A phenylalanine on a target helix, grouped with others of its kind, gives this site an aromatic face, with a strand and charged loops alongside. The target is a protein adenylyltransferase from the DPANN group, and the binder is a 92-residue minibinder.

Target sequence: MEINKKRIIEELKGKKDELKERGVKRIGLFGSYVKENQNKNSDIDFLVEFENVSADNFFGVFFLLERLFNKKIDLIEIKNLRNELKNVLKEAQYVQI

Starting binder: NEEARSFIRALVAFINELIGEVKRDPSLAKNRRDIVVRLVKNLASLFAGDPEIGRLFREILRDVEGVDPNDPEGFYRTLLAARARLLRQLAQ

Here is the predicted structure of the unmutated complex.
Amino acid sequence: MEINKKRIIEELKGKKDELKERGVKRIGLFGSYVKENQNKNSDIDFLVEFENVSADNFFGVFFLLERLFNKKIDLIEIKNLRNELKNVLKEAQYVQI
Amino acid sequence: NEEARSFIRALVAFINELIGEVKRDPSLAKNRRDIVVRLVKNLASLFAGDPEIGRLFREILRDVEGVDPNDPEGFYRTLLAARARLLRQLAQ
């Protein structure tokens, strides 16, 4: 079964405890998967907000997501969002952790 | 600057893992290159406010982006060079 927006959100909800242990306050899906115009080669784009970012938390979440979805992922911390991507905050679909 | 050092150590550990993986299976190089590009891009952004550390990650990013995706040996050599830069930074 192909990965889609609904499946990604369900999987993130299923990992709330692990994400919370890694300091995640919320995590959002944006890009082609939230717009539902993805193809087989599309990266899954995540936006993350940490309570306190650390190497363990950032790398831990990055590799958790890569293993969970077995796809190329992009993980952007909200406070470091580039100006050209500001609209991402409004388009993203969030899971509160 | 202990926070930056912990990220550098974590990246070194990841690079060591990748070096082993690509050595055992060069066909993984293209996928692993894409992962490194994404990860280092996010690290450069995370440390954009630190001129020294931000520059370190941006330079590594450019080197990895410059690797031909179909050149596993080029990627392997780039990983070795990136590791050397990171270790030199930790020695300071």
């Amino acid at each position: 079964m192909e990965i889609n927006k609904k499946r990604i959100i369900e999987e993130l909800k299923g990992k709330k405890d692990e994400l919370k242990e890694r300091g995640v306050k919320r995590i959002g899906l944006f890009g082609s998967y939230v717009k539902e115009n993805q193809n087989k080669n599309s990266d899954i784009d995540f936006l993350v907000e940490f309570e306190n970012v650390s190497a363990d938390n950032f790398f831990g979440v990055f590799f958790l997501l890569e293993r969970l979805f077995n796809k190329k992922i992009d993980l952007i911390e909200i406070k470091n969002l580039r100006n050209e991507l500001k609209n991402v905050l409004k388009e993203a679909q969030y899971v509160q952790i | 600057n202990e926070e930056a050092r912990s990220f550098i150590r974590a990246l070194v550990a990841f690079i060591n893992e990748l070096i082993g993986e690509v050595k055992r299976d060069p066909s993984l190089a293209k996928n692993r290159r894409d992962i490194v590009v994404r990860l280092v891009k996010n690290l450069a952004s995370l440390f954009a406010g630190d001129p020294e550390i931000g520059r370190l990650f941006r330079e590594i990013l450019r080197d990895v982006e410059g690797v031909d995706p179909n050149d596993p040996e080029g990627f392997y050599r780039t990983l070795l060079a990136a590791r050397a830069r990171l270790l030199r930074q930790l020695a300071q």

Every structure and outcome here comes from computation, not from measurement.

At the start, binder helix 1 (Phe7, Ala10, Phe14) and helix 2 (Ile35, Leu39, Asn42, Leu43) cover target Phe58, Phe59, Phe62 and Phe63. Binder Asp34 and Arg38 form salt bridges with target Lys72 and Asp43, respectively. Each mutant is compared with the parent sequence, the best design so far, and only improvements carry forward.

The Glu3Asn/Leu11Tyr mutant shows far poorer predicted binding. In the parent sequence these helix 1 residues only graze target Val53 and Phe59, respectively. The mutant cannot be placed reliably, so contacts do not explain the loss.

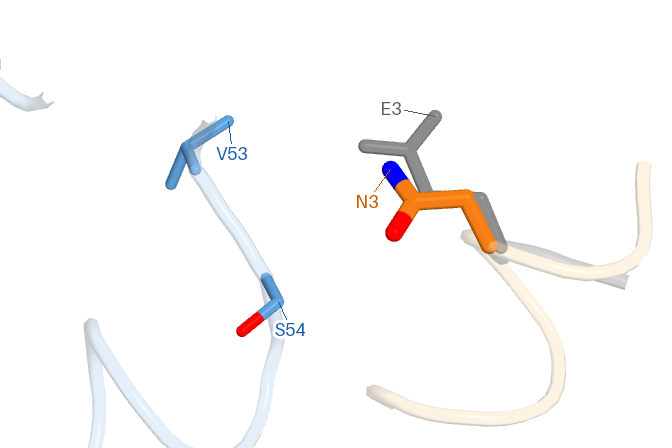
Glu3Asn, overlaid on the parent pose near target Val53 and Ser54, with the old side chain gray, the new one orange and target residues blue. Throughout, dashed lines are the polar contacts of just the one model drawn; only those that persist from model to model count as bonds in the text.

Incorporating Leu11His and Lys41Gln is predicted to reduce affinity sharply. Binder Lys41, on helix 2, has no stable target partner beforehand, and again no dependable pose emerges. Suspicion falls on position 11, common to both mutants, but neither isolates it.

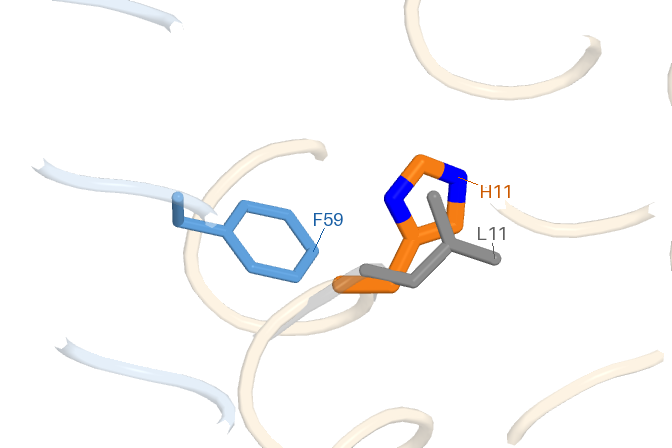
Leu11His beside target Phe59.

Following Glu3Phe, the target is expected to be bound better than by the parent sequence. The glutamate hardly reaches target Val53, whereas the ring rests against it, plausibly a better match for a nonpolar side chain. Phe3 is kept.

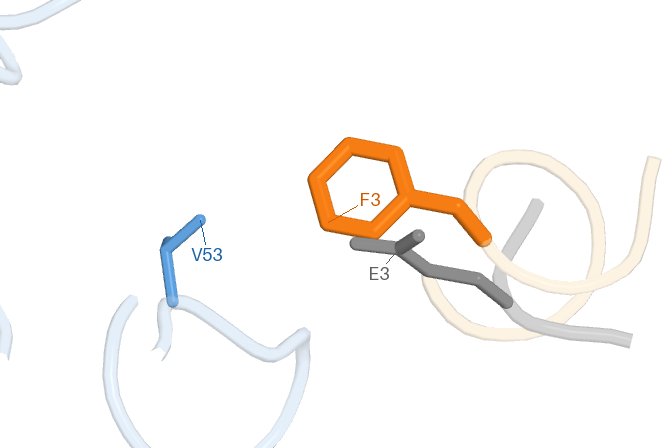
Glu3Phe beside target Val53.

With Leu46Gln present, the binder's modelled hold loosens. This helix 2 position gains contact with target Phe58 but loses its backbone hydrogen bond to Asn80, and binder Phe7 leaves target Ser54. The new contact apparently does not repay those losses.

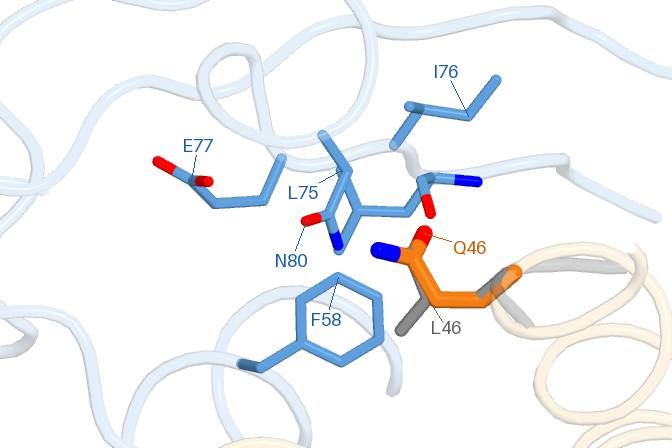
Leu46Gln near target Phe58, Glu77 and Asn80, with the old binder overlaid on the new pose.

The Asn42Ser mutant shows far better predicted binding. Both side chains sit against target Phe58 and Leu75 and hydrogen-bond to the Leu75 backbone, but binder Lys41 now forms a salt bridge with target Asp74. The shorter serine may let helix 2 settle against the strand while preserving the hydrogen bond. Ser42 is kept.

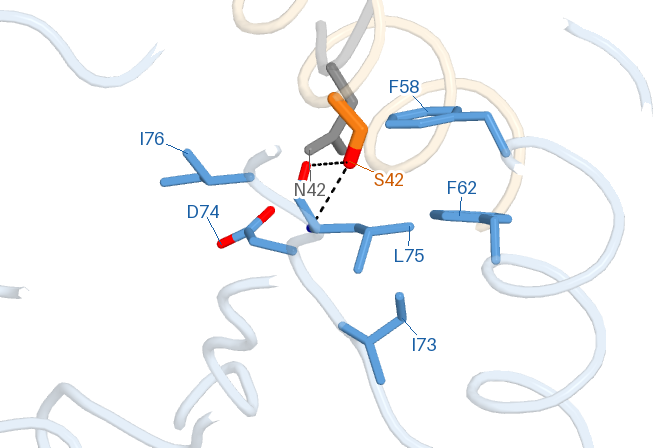
Asn42Ser among target Phe58, Phe62, Asp74 and Leu75.

Incorporating Leu46Ala greatly reduces computed affinity. In the current parent sequence, the leucine lies against target Phe58 and Glu77 and makes its backbone hydrogen bond to Asn80. Alanine retains only a faint touch on Asn80 and is probably too short to fill this space.

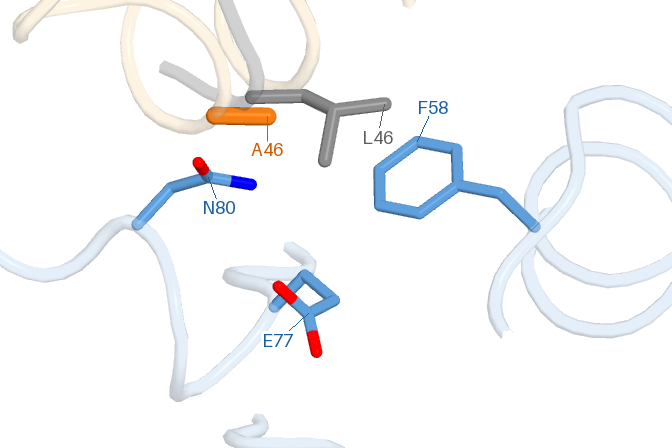
Leu46Ala near target Phe58, Glu77 and Asn80.

Following Phe14Tyr and Asp34Met, predicted binding is better than for the parent sequence. Tyrosine keeps the contact with target Phe63. Methionine lies against target Lys72, which the aspartate by now only brushes, perhaps using the hydrocarbon part of the lysine. Their contributions cannot be separated, and both carry forward.

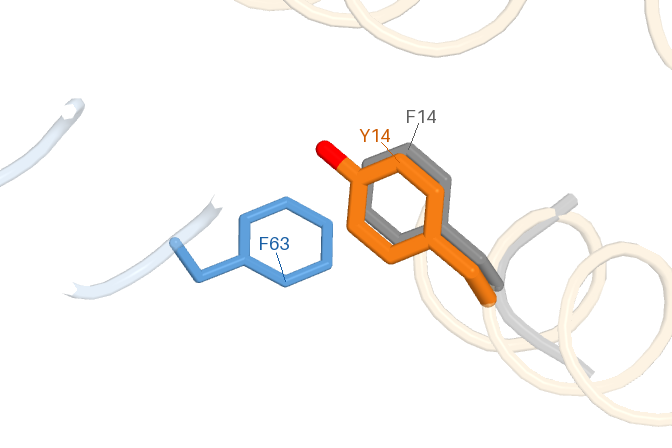
Phe14Tyr beside target Phe63.

With Leu39Phe present, the binder's hold is expected to loosen greatly. The helix 2 leucine meets target Phe59 and Phe62. The ring also reaches Phe58 and Phe63, and binder Ser42 gains target Phe62, but binder Phe7 and Leu43 both lose target Phe59. Extra bulk at the center seems to displace its neighbors.

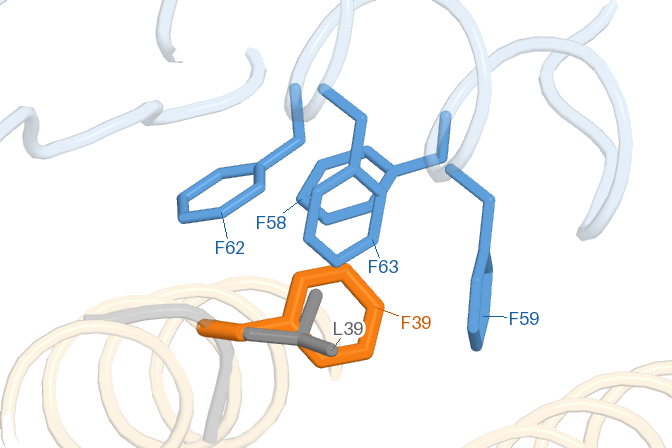
Leu39Phe among target Phe58, Phe59, Phe62 and Phe63.

The Phe3Tyr mutant shows essentially unchanged predicted binding. Either ring covers target Val53, although binder Phe7 loses target Phe59 in the mutant. The hydroxyl brings no evident benefit, so Phe3 stays.

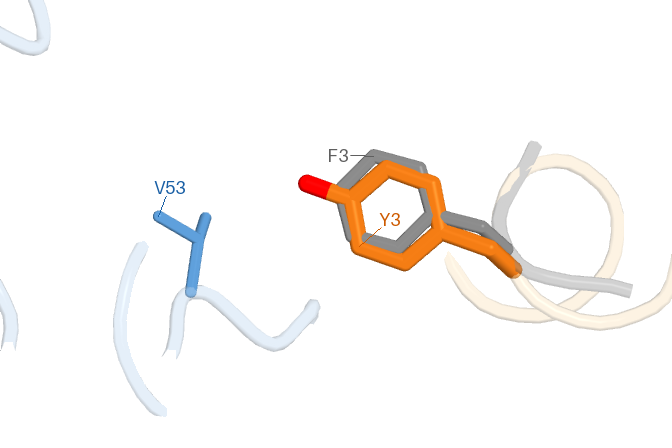
Phe3Tyr beside target Val53.

Incorporating Phe3Asp and Lys41Tyr leaves predicted affinity about the same. Aspartate gives up target Val53, tyrosine touches target Asp74 without the salt bridge, and binder Leu46 loses its hydrogen bond to target Asn80. The contacts do not explain why these losses cost so little.

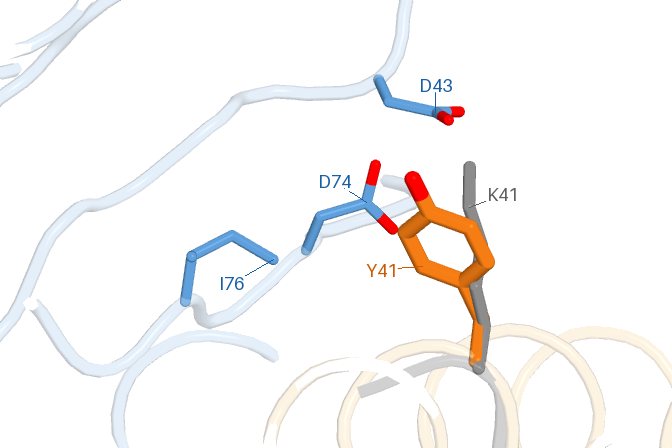
Lys41Tyr near target Asp43, Asp74 and Ile76.

Following Ser42Tyr, the target is predicted to be bound far worse than by the parent sequence. Serine fits against target Phe58 and Leu75, while the mutant has no trustworthy pose. Since serine also outperforms asparagine, the likely cause is lack of room beside the strand.

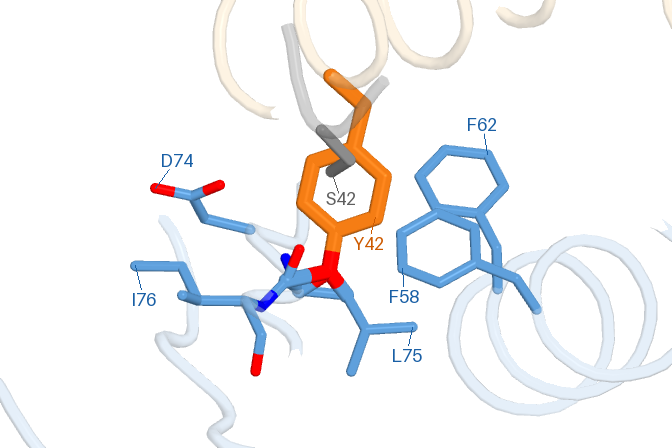
Ser42Tyr with target Phe58, Phe62, Asp74 and Leu75.

When Leu11Glu and Leu39Ala are present, the modelled hold loosens drastically. No reliable complex is obtained. Alanine would strip away the leucine's packing against target Phe59 and Phe62, and glutamate would put a charge near Phe59, so either or both could be responsible.

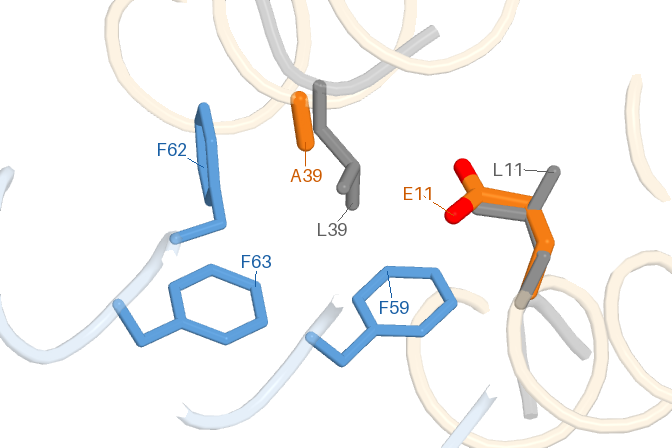
Leu39Ala and Leu11Glu with target Phe59, Phe62 and Phe63.

The Ala10Lys/Arg38Gly mutant shows better predicted binding. On helix 1, lysine keeps alanine's contact with target Phe59, adds Ala55 and forms a salt bridge with Asp56, a setting suited to its nonpolar stem and charged tip. On helix 2, glycine surrenders arginine's salt bridges to target Asp43 and Asp74 and most of its contact with Phe62 and Lys72. However, binder Asn31 now hydrogen-bonds to target Asn70, and binder Met34 and Val37 reach target Lys71 and Lys72, respectively. Removing the arginine may let the helix approach this loop, though neither mutation is tested alone. Both are kept.

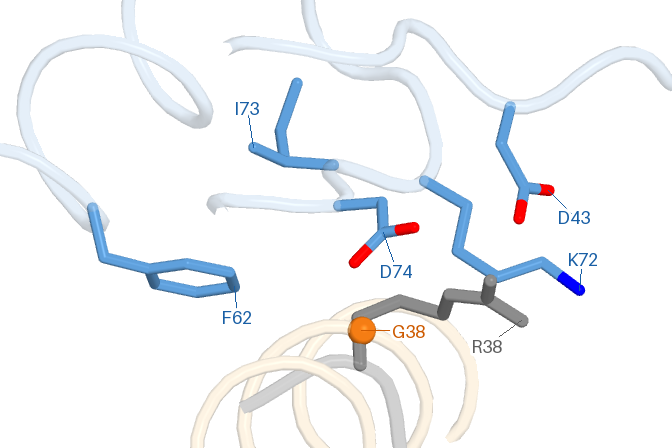
Arg38Gly near target Asp43, Phe62, Lys72 and Asp74.

Incorporating Lys10Glu and Lys41Arg hardly alters computed affinity. Glutamate retains only target Phe59. Arginine keeps a salt bridge to target Asp43, loses the one to Asp74 and approaches the like-charged Lys72. The lost bridges may matter little, as is common for ion pairs exposed to water.

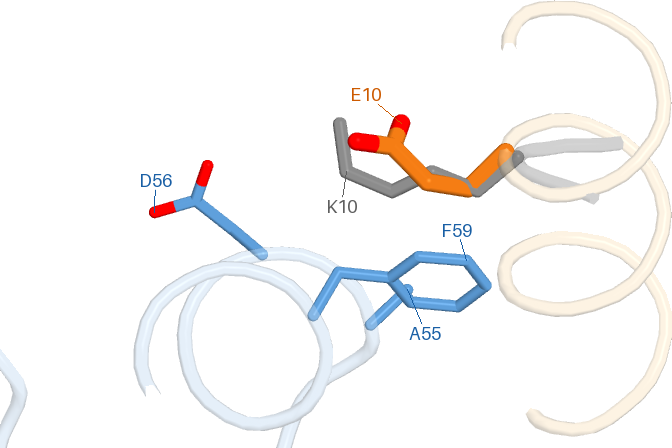
Lys10Glu near target Ala55, Asp56 and Phe59.

Following Tyr14Gln, the target should be bound about as well as by the parent sequence, according to the prediction. Glutamine still meets target Phe63, and binder Ile35 and Leu39 now touch that ring too, which may make up for the missing aromatic side chain. Tyr14 stays.

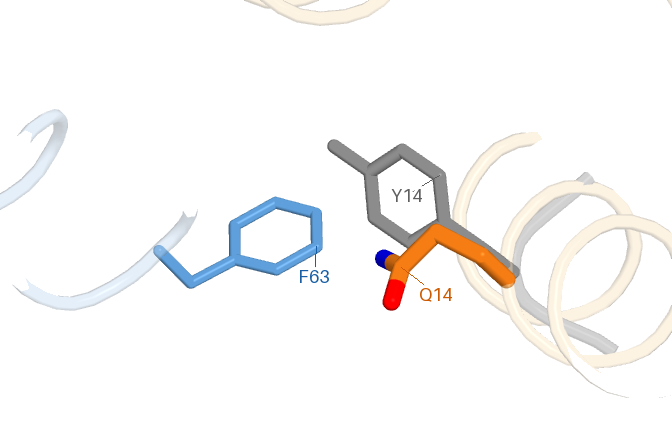
Tyr14Gln beside target Phe63.

With Leu11Met and Leu46Glu present, the binder's predicted grip holds roughly steady. Methionine makes fuller contact with target Phe59 than leucine does, while binder Lys10 loses target Ala55. Glutamate keeps target Phe58 and the backbone bond to Asn80, and adds another hydrogen bond to Asn80, but sits near the negative Glu77. Gains and repulsion may cancel.

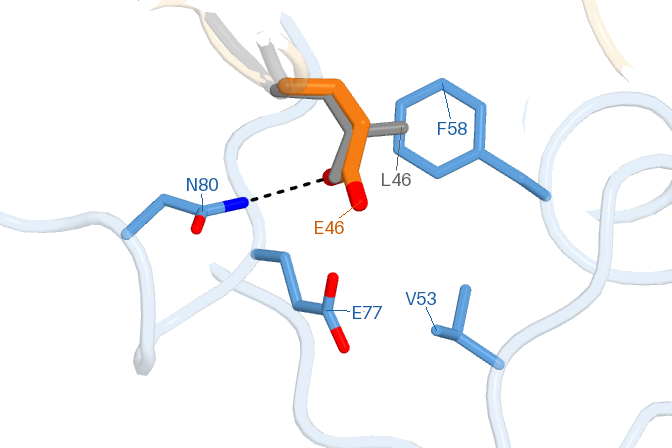
Leu46Glu among target Val53, Phe58, Glu77 and Asn80.

The Val37Ala mutant shows about the same predicted binding. The smaller side chain nearly loses target Lys72, which gains a salt bridge with binder Glu65, possibly in compensation. Val37 stays.

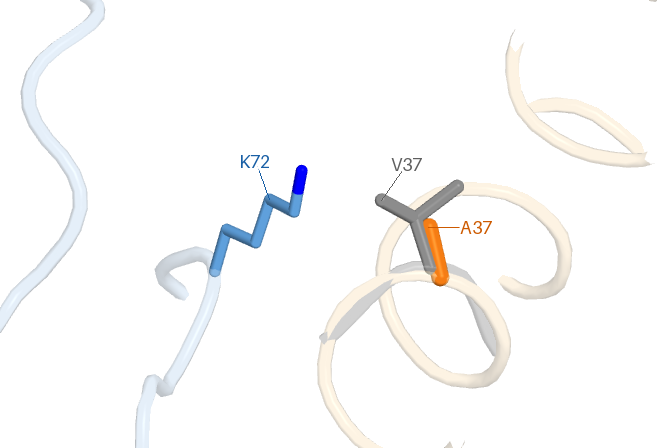
Val37Ala beside target Lys72.

The best design overall carries Glu3Phe, Ala10Lys, Phe14Tyr, Asp34Met, Arg38Gly and Asn42Ser. It is predicted to bind far better than the start, with a confidently modelled interface.

Final binder: NEFARSFIRKLVAYINELIGEVKRDPSLAKNRRMIVVGLVKSLASLFAGDPEIGRLFREILRDVEGVDPNDPEGFYRTLLAARARLLRQLAQ

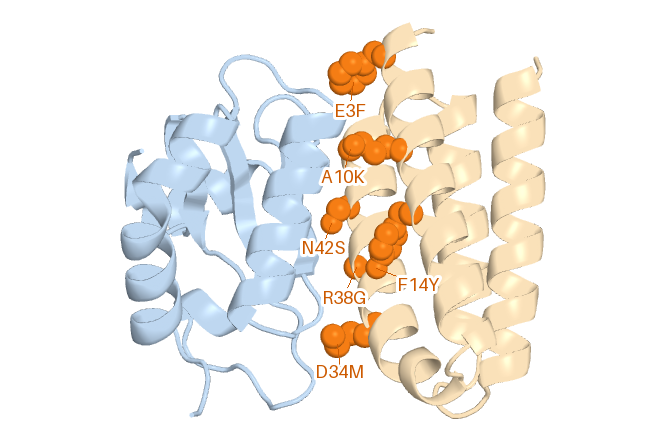
The whole final complex, with the target pale blue, the binder pale orange and side chains that differ from the start as orange spheres.

The predictions favor a closely fitted hydrophobic center, with binder Phe7, Leu39 and Leu43 covering target Phe58, Phe59 and Phe62. Beside it, position 42 does best with a small serine that hydrogen-bonds to the target Leu75 backbone. Leucine suits position 46, against target Phe58 and Glu77; alanine and glutamine fare worse, while glutamate is tolerated alongside Leu11Met.

The rim is more permissive in these models. A ring at binder position 3 suits target Val53, although aspartate passes in combination with Lys41Tyr, and position 14 can meet target Phe63 with a ring or a glutamine. Binder Met34 is favored together with Tyr14, and Lys10 together with Gly38, yet the particular salt bridges at positions 10 and 41 appear dispensable. The predictions argue against aromatic bulk at binder positions 39 and 42 and, less certainly because each comes with another mutation, against alanine at 39 and tyrosine, histidine or glutamate at 11.